Designing a nanobody against an MmcQ/YjbR family protein

A tryptophan on a helix stood out at this binding site, which was otherwise built from strands and loops. It belonged to the target, an MmcQ/YjbR family DNA-binding protein from Hyphomicrobiales. All structures and binding changes described here were predicted by computation, and none was observed experimentally.

Target sequence: MTPEDVRRIALELPAATEKSHFGKPDFRVRDRVFATLPEDGNAVVKLTRDQQEMMCAAEPAVFRPVDGGWGKQGWTLVMLAVADEKTLRSVLVTVWRNTAPATLRKAFDLAGGGNRIDVGQRN

Starting nanobody sequence: QVQLVESGGGVVQPGRSLRLSCAASGSTFRILIIGWYRQAPGKQRELVASIFRPLDTPNYADSVKGRFTISRDNSKNTMYLQMNSLKPEDTAVYYCYAELDADEDDDEDDPLDYWGQGTQVTVSS

This is the structural model for those sequences.
């Protein structure tokens, strides 16, 4: 996957916006950052600690905690070169859901946007 | 809550250097993005340099690349902007800027962005 794939998928999510710092975008819902595209062409996402542990254990080539205290808070590198579209969509929906207000999550679920990607494939 | 205090501005000749400092206090562990904006008279405020803290990655405006360096001293909660080879076009008020990582306890209306008061940099003969 590529940084452009991250932009495309992130901006499909309800109320998602992009803020750019010299061509280095981050993606926000209600002005809260859930994903970024740093200079190295990988993504950085804000997972819960339980999500980070599970995803890093399941796909260690794709997901790695960032170094130090930020990693311990759930900030995680996504290795785009080895991530497939299904994995990238799943993690971007996950971090968007962690950050979005309940009203936006409910609207997303009623539109069917998350039920085929998120729930059936985790088990 | 974060407070930002800039210092190090002044009047210098073209080709000289200045070092700006930004002292941060309060909930500094929450600062996700920290950097510098500037505003010249009659112009809009523009981003000069920033750091994304999880990766400690600096970014610069094209107009300052190779001349300005942003850095941090974590032991003092202080950020610096080293400005070399200063030009008259660098004349502006320089503002320290921070954005916080949202907390579970934050109200939807709580501000996540904080600004210093600004420090004047004048590059003139």

Numbering runs sequentially along each chain and follows no antibody scheme. At the start, the target's helical Trp70 touched binder residues Leu32 in CDR1 and Arg53 and Pro54 in CDR2. The binder's Phe52 and Leu55 covered a largely nonpolar patch around target Val44, while its acidic CDR3 faced lysines and arginines. Each mutant was made from the best design so far, called the baseline.

The R53I/P54W variant of the binder was predicted to lose a great deal of affinity. Both original residues had rested on target Trp70, and the mutant gave no reliable pose. Proline restricts the backbone, so replacing it may have unsettled CDR2, although the two swaps could not be separated.

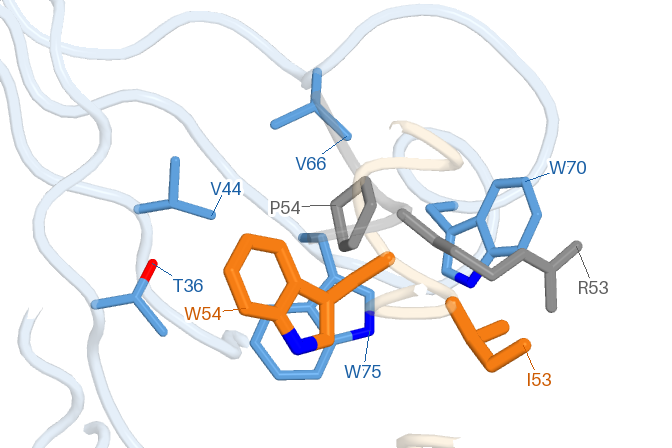
R53I/P54W near target Trp70 and Trp75, with old side chains gray, new ones orange and target residues blue. The close-ups each come from a single predicted structure, whose polar contacts are dashed; the discussion ignores those that don't recur across predictions.

If P54R/D107Y were tested, it should come out far behind the baseline. Binder Pro54 had touched target Trp70, whereas Asp107 in CDR3 had only grazed target Arg32. Again the binder could not be placed with confidence, leaving no new contacts to interpret.

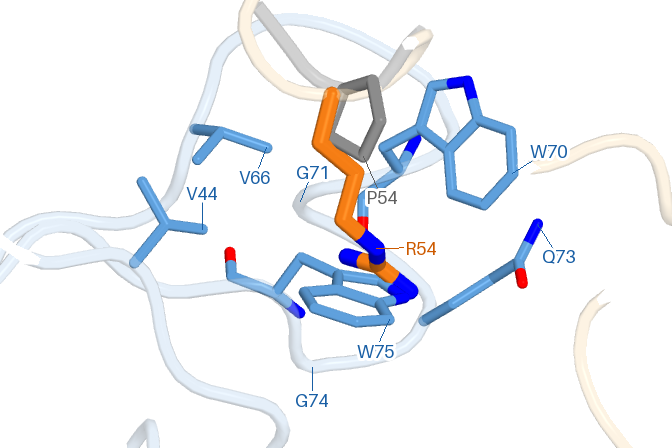
P54R, laid onto the earlier design's pose, near target Val66, Trp70 and Trp75.

For E99D, the model pointed to improved binding. Glu99 in CDR3 had formed salt bridges with target Lys19 and Arg28, and aspartate kept them. A shorter side chain has less freedom to lose on binding, which might have helped, but the contacts alone did not explain the gain. This mutant became the baseline.

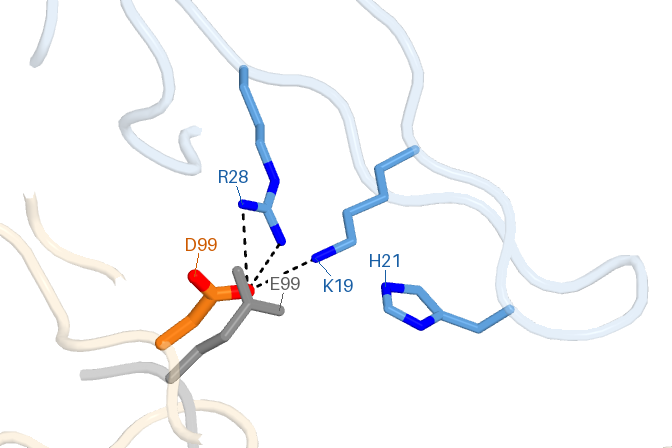
E99D beside target Lys19, His21 and Arg28.

The F52M/D101A variant was expected to lose much of its affinity. Binder Phe52 had lain against target Thr36, Pro38 and Val44, while Asp101 in CDR3 had paired with target Lys46 and hydrogen bonded to Trp75. No dependable pose emerged. Exchanging a rigid ring for a flexible chain while cutting Asp101 back to a methyl group plausibly weakened both anchors.

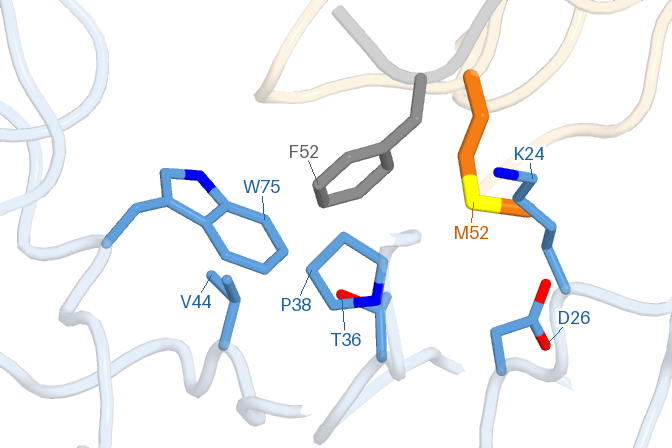
F52M among target Thr36, Pro38 and Val44.

In a test, F29Y/F52Y should fall behind the baseline. Binder position 29 in CDR1 only brushed target Trp70 with either ring. Tyr52 gained a hydrogen bond to target Thr36 but left Val44. Elsewhere, binder Asp101 lost its hydrogen bond to target Trp75, and binder Asp99 came close to the like-charged target Asp26. These costs may have outweighed the new bond, though neither swap could be blamed individually.

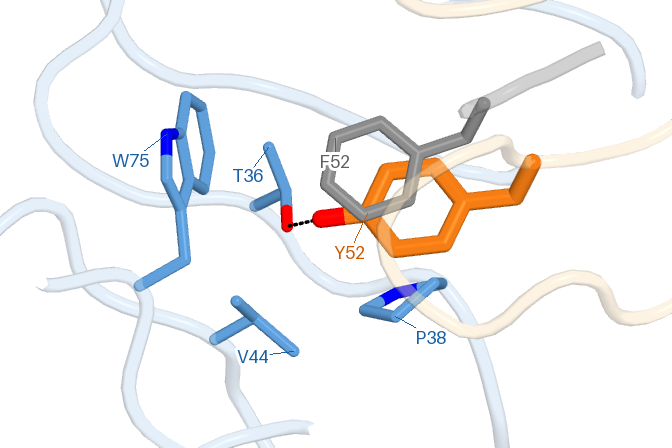
F52Y with target Thr36, Pro38, Val44 and Trp75.

The calculation for R30I/D106Q indicated severely impaired binding. In CDR1, Ile30 sat against target Trp70, which the arginine had hardly reached, and in CDR3, Gln106 made a backbone hydrogen bond with target Arg32. However, binder Leu32 lost Trp70 and binder Asp101 lost Trp75. The new contacts apparently came at the expense of more useful ones.

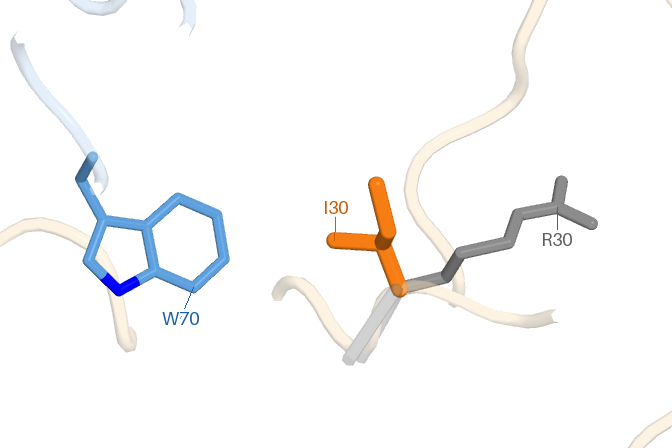
R30I next to target Trp70.

The D101W/L112M variant was predicted to gain affinity. Binder Trp101 gave up the aspartate's salt bridge with target Lys46 and hydrogen bond to Trp75, and instead packed against Lys46, Trp70 and Trp75. An indole ring suits both aromatic neighbors and the hydrocarbon stem of a lysine, so burial may have repaid the lost polar bonds. Also in CDR3, Met112 touched target Asp31 where leucine had touched Arg32. The shares of credit were unknown, and both swaps entered the baseline.

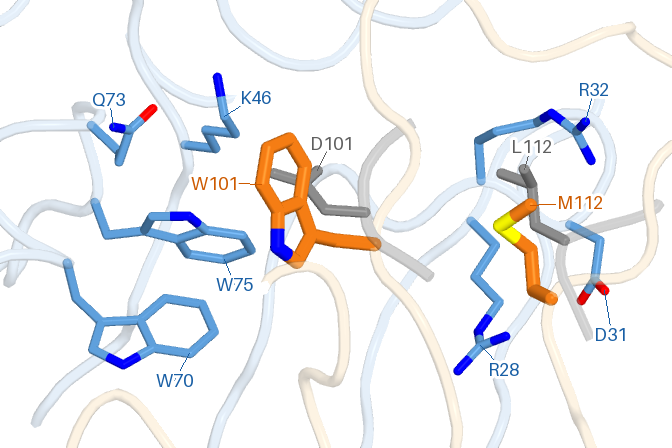
D101W/L112M with target Asp31, Arg32, Lys46, Trp70 and Trp75.

Put to the test, L32F/F52Y should finish ahead of the baseline. Binder Phe32 kept the leucine's contact with target Val33 and exchanged Trp75 for Thr36. Tyr52 hydrogen bonded to Thr36, this time while retaining Pro38 and Val44. Binder Trp101 left target Trp70, settled against Val33 and Phe34, and hydrogen bonded to the Val33 backbone. Since F52Y had also appeared in a losing mutant, its value may have depended on its neighbors. Both swaps were carried forward.

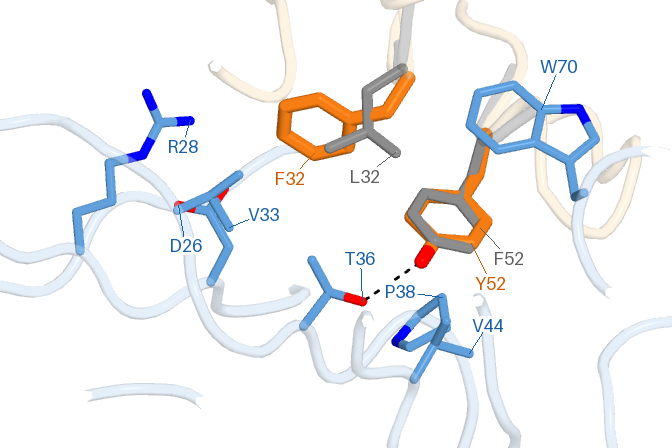
L32F/F52Y with target Val33, Thr36, Pro38 and Val44.

Modelling of F32V showed sharply impaired binding. Valine lost the ring's contacts with target Val33 and Thr36 and touched Trp75 instead, while binder Phe29 picked up target Gly69, Trp70 and Gln73. This lone swap showed that position 32 mattered. A short, branched side chain probably could not fill the space over Val33, which both leucine and phenylalanine had reached.

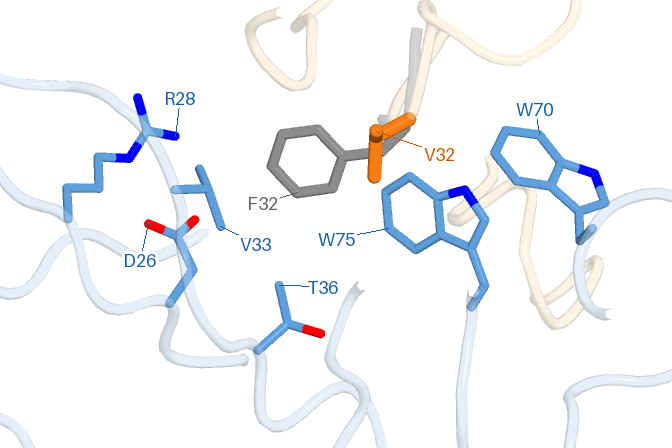
F32V near target Val33, Thr36 and Trp75.

The P54L/D110Y variant was computed to lose affinity heavily. Binder Leu54 kept target Trp70 and added Trp75, but its neighbors suffered: Tyr52 moved from target Thr36 to Lys24, and Leu55 lost target Val66. In CDR3, Tyr110 lacked the aspartate's backbone hydrogen bond with target Arg32. The rearrangement suggested that proline had been holding CDR2 in shape, though the second swap clouded that reading.

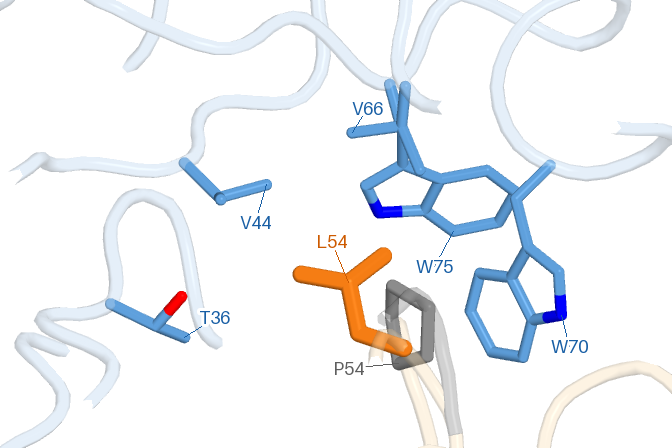
P54L near target Thr36, Val66, Trp70 and Trp75.

Tested alone, D110F should come out about level with the baseline. Binder Phe110 also gave up the backbone hydrogen bond and only skimmed target Arg32, so that bond seemed dispensable. Tolerance of a ring here made P54L the likelier culprit in the previous mutant. The baseline kept Asp110.

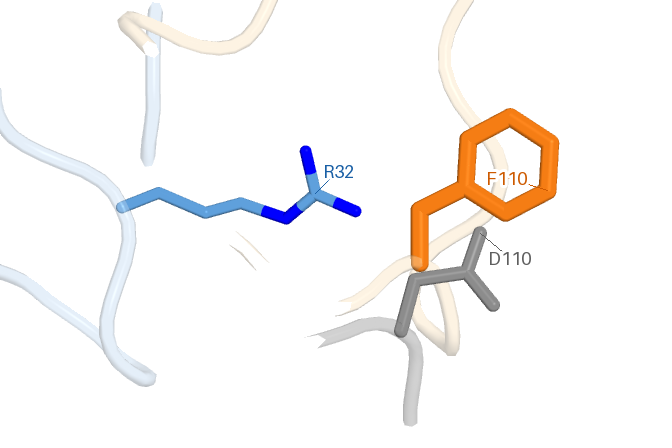
D110F beside target Arg32.

For Y52M/W101D, the model gave greatly impaired binding. Binder Met52 abandoned target Thr36, Pro38 and Val44 for Lys24. Binder Asp101 restored the salt bridge with target Lys46 and held on to Val33, but lost the tryptophan's packing on Phe34, Thr36, Val45 and Trp75. Binder Asp107 and Glu108 also lost backbone hydrogen bonds with target Arg32. A recovered charge pair seemed poor compensation for removing both rings.

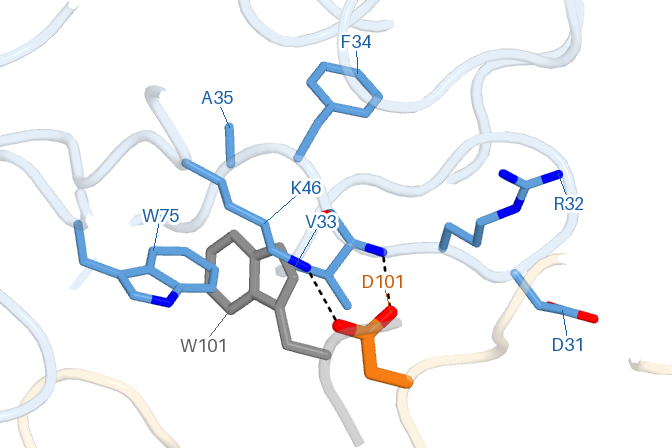
W101D among target Val33, Phe34, Lys46 and Trp75.

The F32Y variant was predicted to lose affinity. Binder Tyr32 hydrogen bonded to target Asp26 and Arg28 and touched Val33, Trp70 and Trp75, but no longer met Thr36. A hydroxyl and its charged partners must shed water to pair up, and that cost, or the shift of the ring, may have exceeded the benefit. Phe32 stayed.

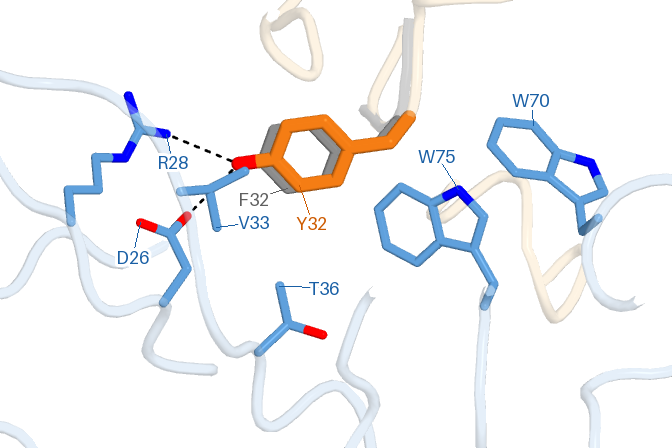
F32Y with target Asp26, Arg28, Val33 and Thr36.

If I33D were tested, it should trail the baseline by a wide margin. Ile33 in CDR1 had leaned on target His21, and with aspartate no credible pose was found. Putting a charge into a nonpolar contact is usually costly, and it might also have disturbed the nanobody's own structure.

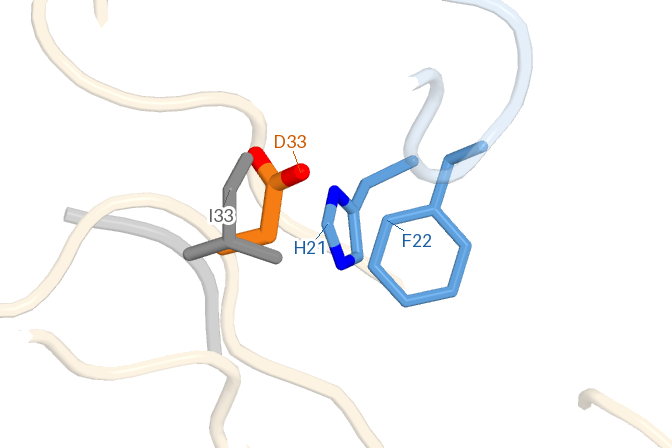
I33D near target His21 and Phe22.

The prediction for L55V/D107T was much weaker binding. Binder Leu55 had spanned target Pro38, Val44, Val66 and Leu77, whereas valine reached only Pro38. Binder Thr107 preserved the backbone hydrogen bond with target Arg32, while Trp101 lost its bond to target Val33. The shortened side chain at 55 was the more plausible cause, although it was never tried alone.

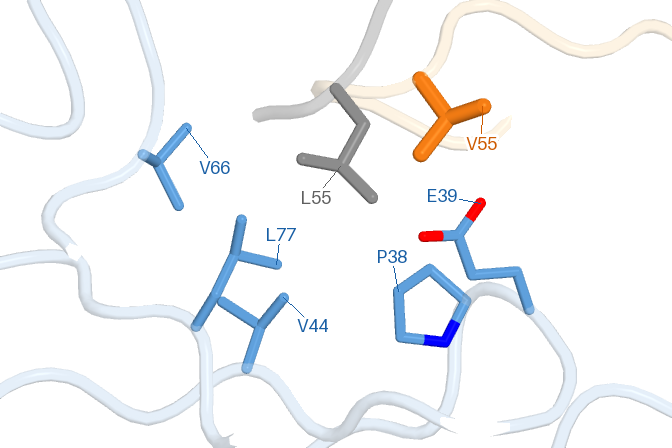
L55V with target Pro38, Val44, Val66 and Leu77.

The best design overall was therefore the baseline carrying L32F/F52Y/E99D/D101W/L112M. It had a confidently modelled interface and was predicted to bind far better than the starting nanobody.

Final sequence: QVQLVESGGGVVQPGRSLRLSCAASGSTFRIFIIGWYRQAPGKQRELVASIYRPLDTPNYADSVKGRFTISRDNSKNTMYLQMNSLKPEDTAVYYCYADLWADEDDDEDDPMDYWGQGTQVTVSS

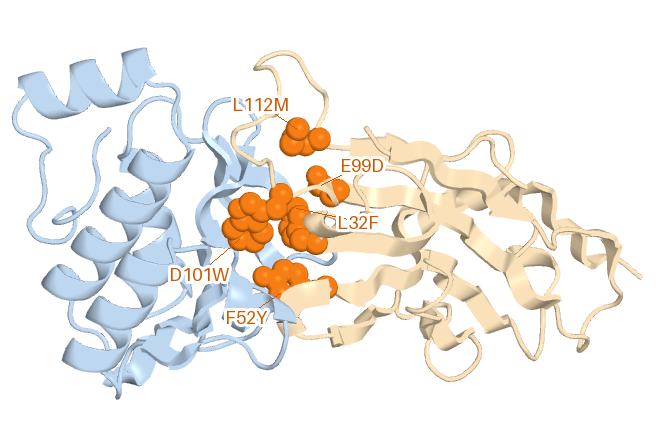
The final complex, with the target pale blue, the binder pale orange and side chains that differ from the start as orange spheres.

Taken together, the predictions favored a binder that covered the target's strands with large, well-fitted side chains. At binder position 32 they preferred phenylalanine over target Val33 and Thr36, with valine apparently too small and tyrosine too polar. They favored an aromatic ring at 52, where tyrosine could also bond to Thr36, and tryptophan at 101 against Val33, Phe34, Lys46 and Trp75, although both arrived with other swaps. Around these, they supported keeping binder Ile33 on target His21, Pro54 on Trp70, and Leu55 in the patch lined by Val44, Val66 and Leu77.

Among the charged positions, the predictions favored a short acid at binder 99 facing target Arg28, while 110 tolerated a ring. They argued against a charge at 33 and, less directly, against replacing Pro54, shortening Leu55 or putting methionine at 52. Added hydrogen bonds or contacts were no guarantee of better predicted binding when they displaced existing packing.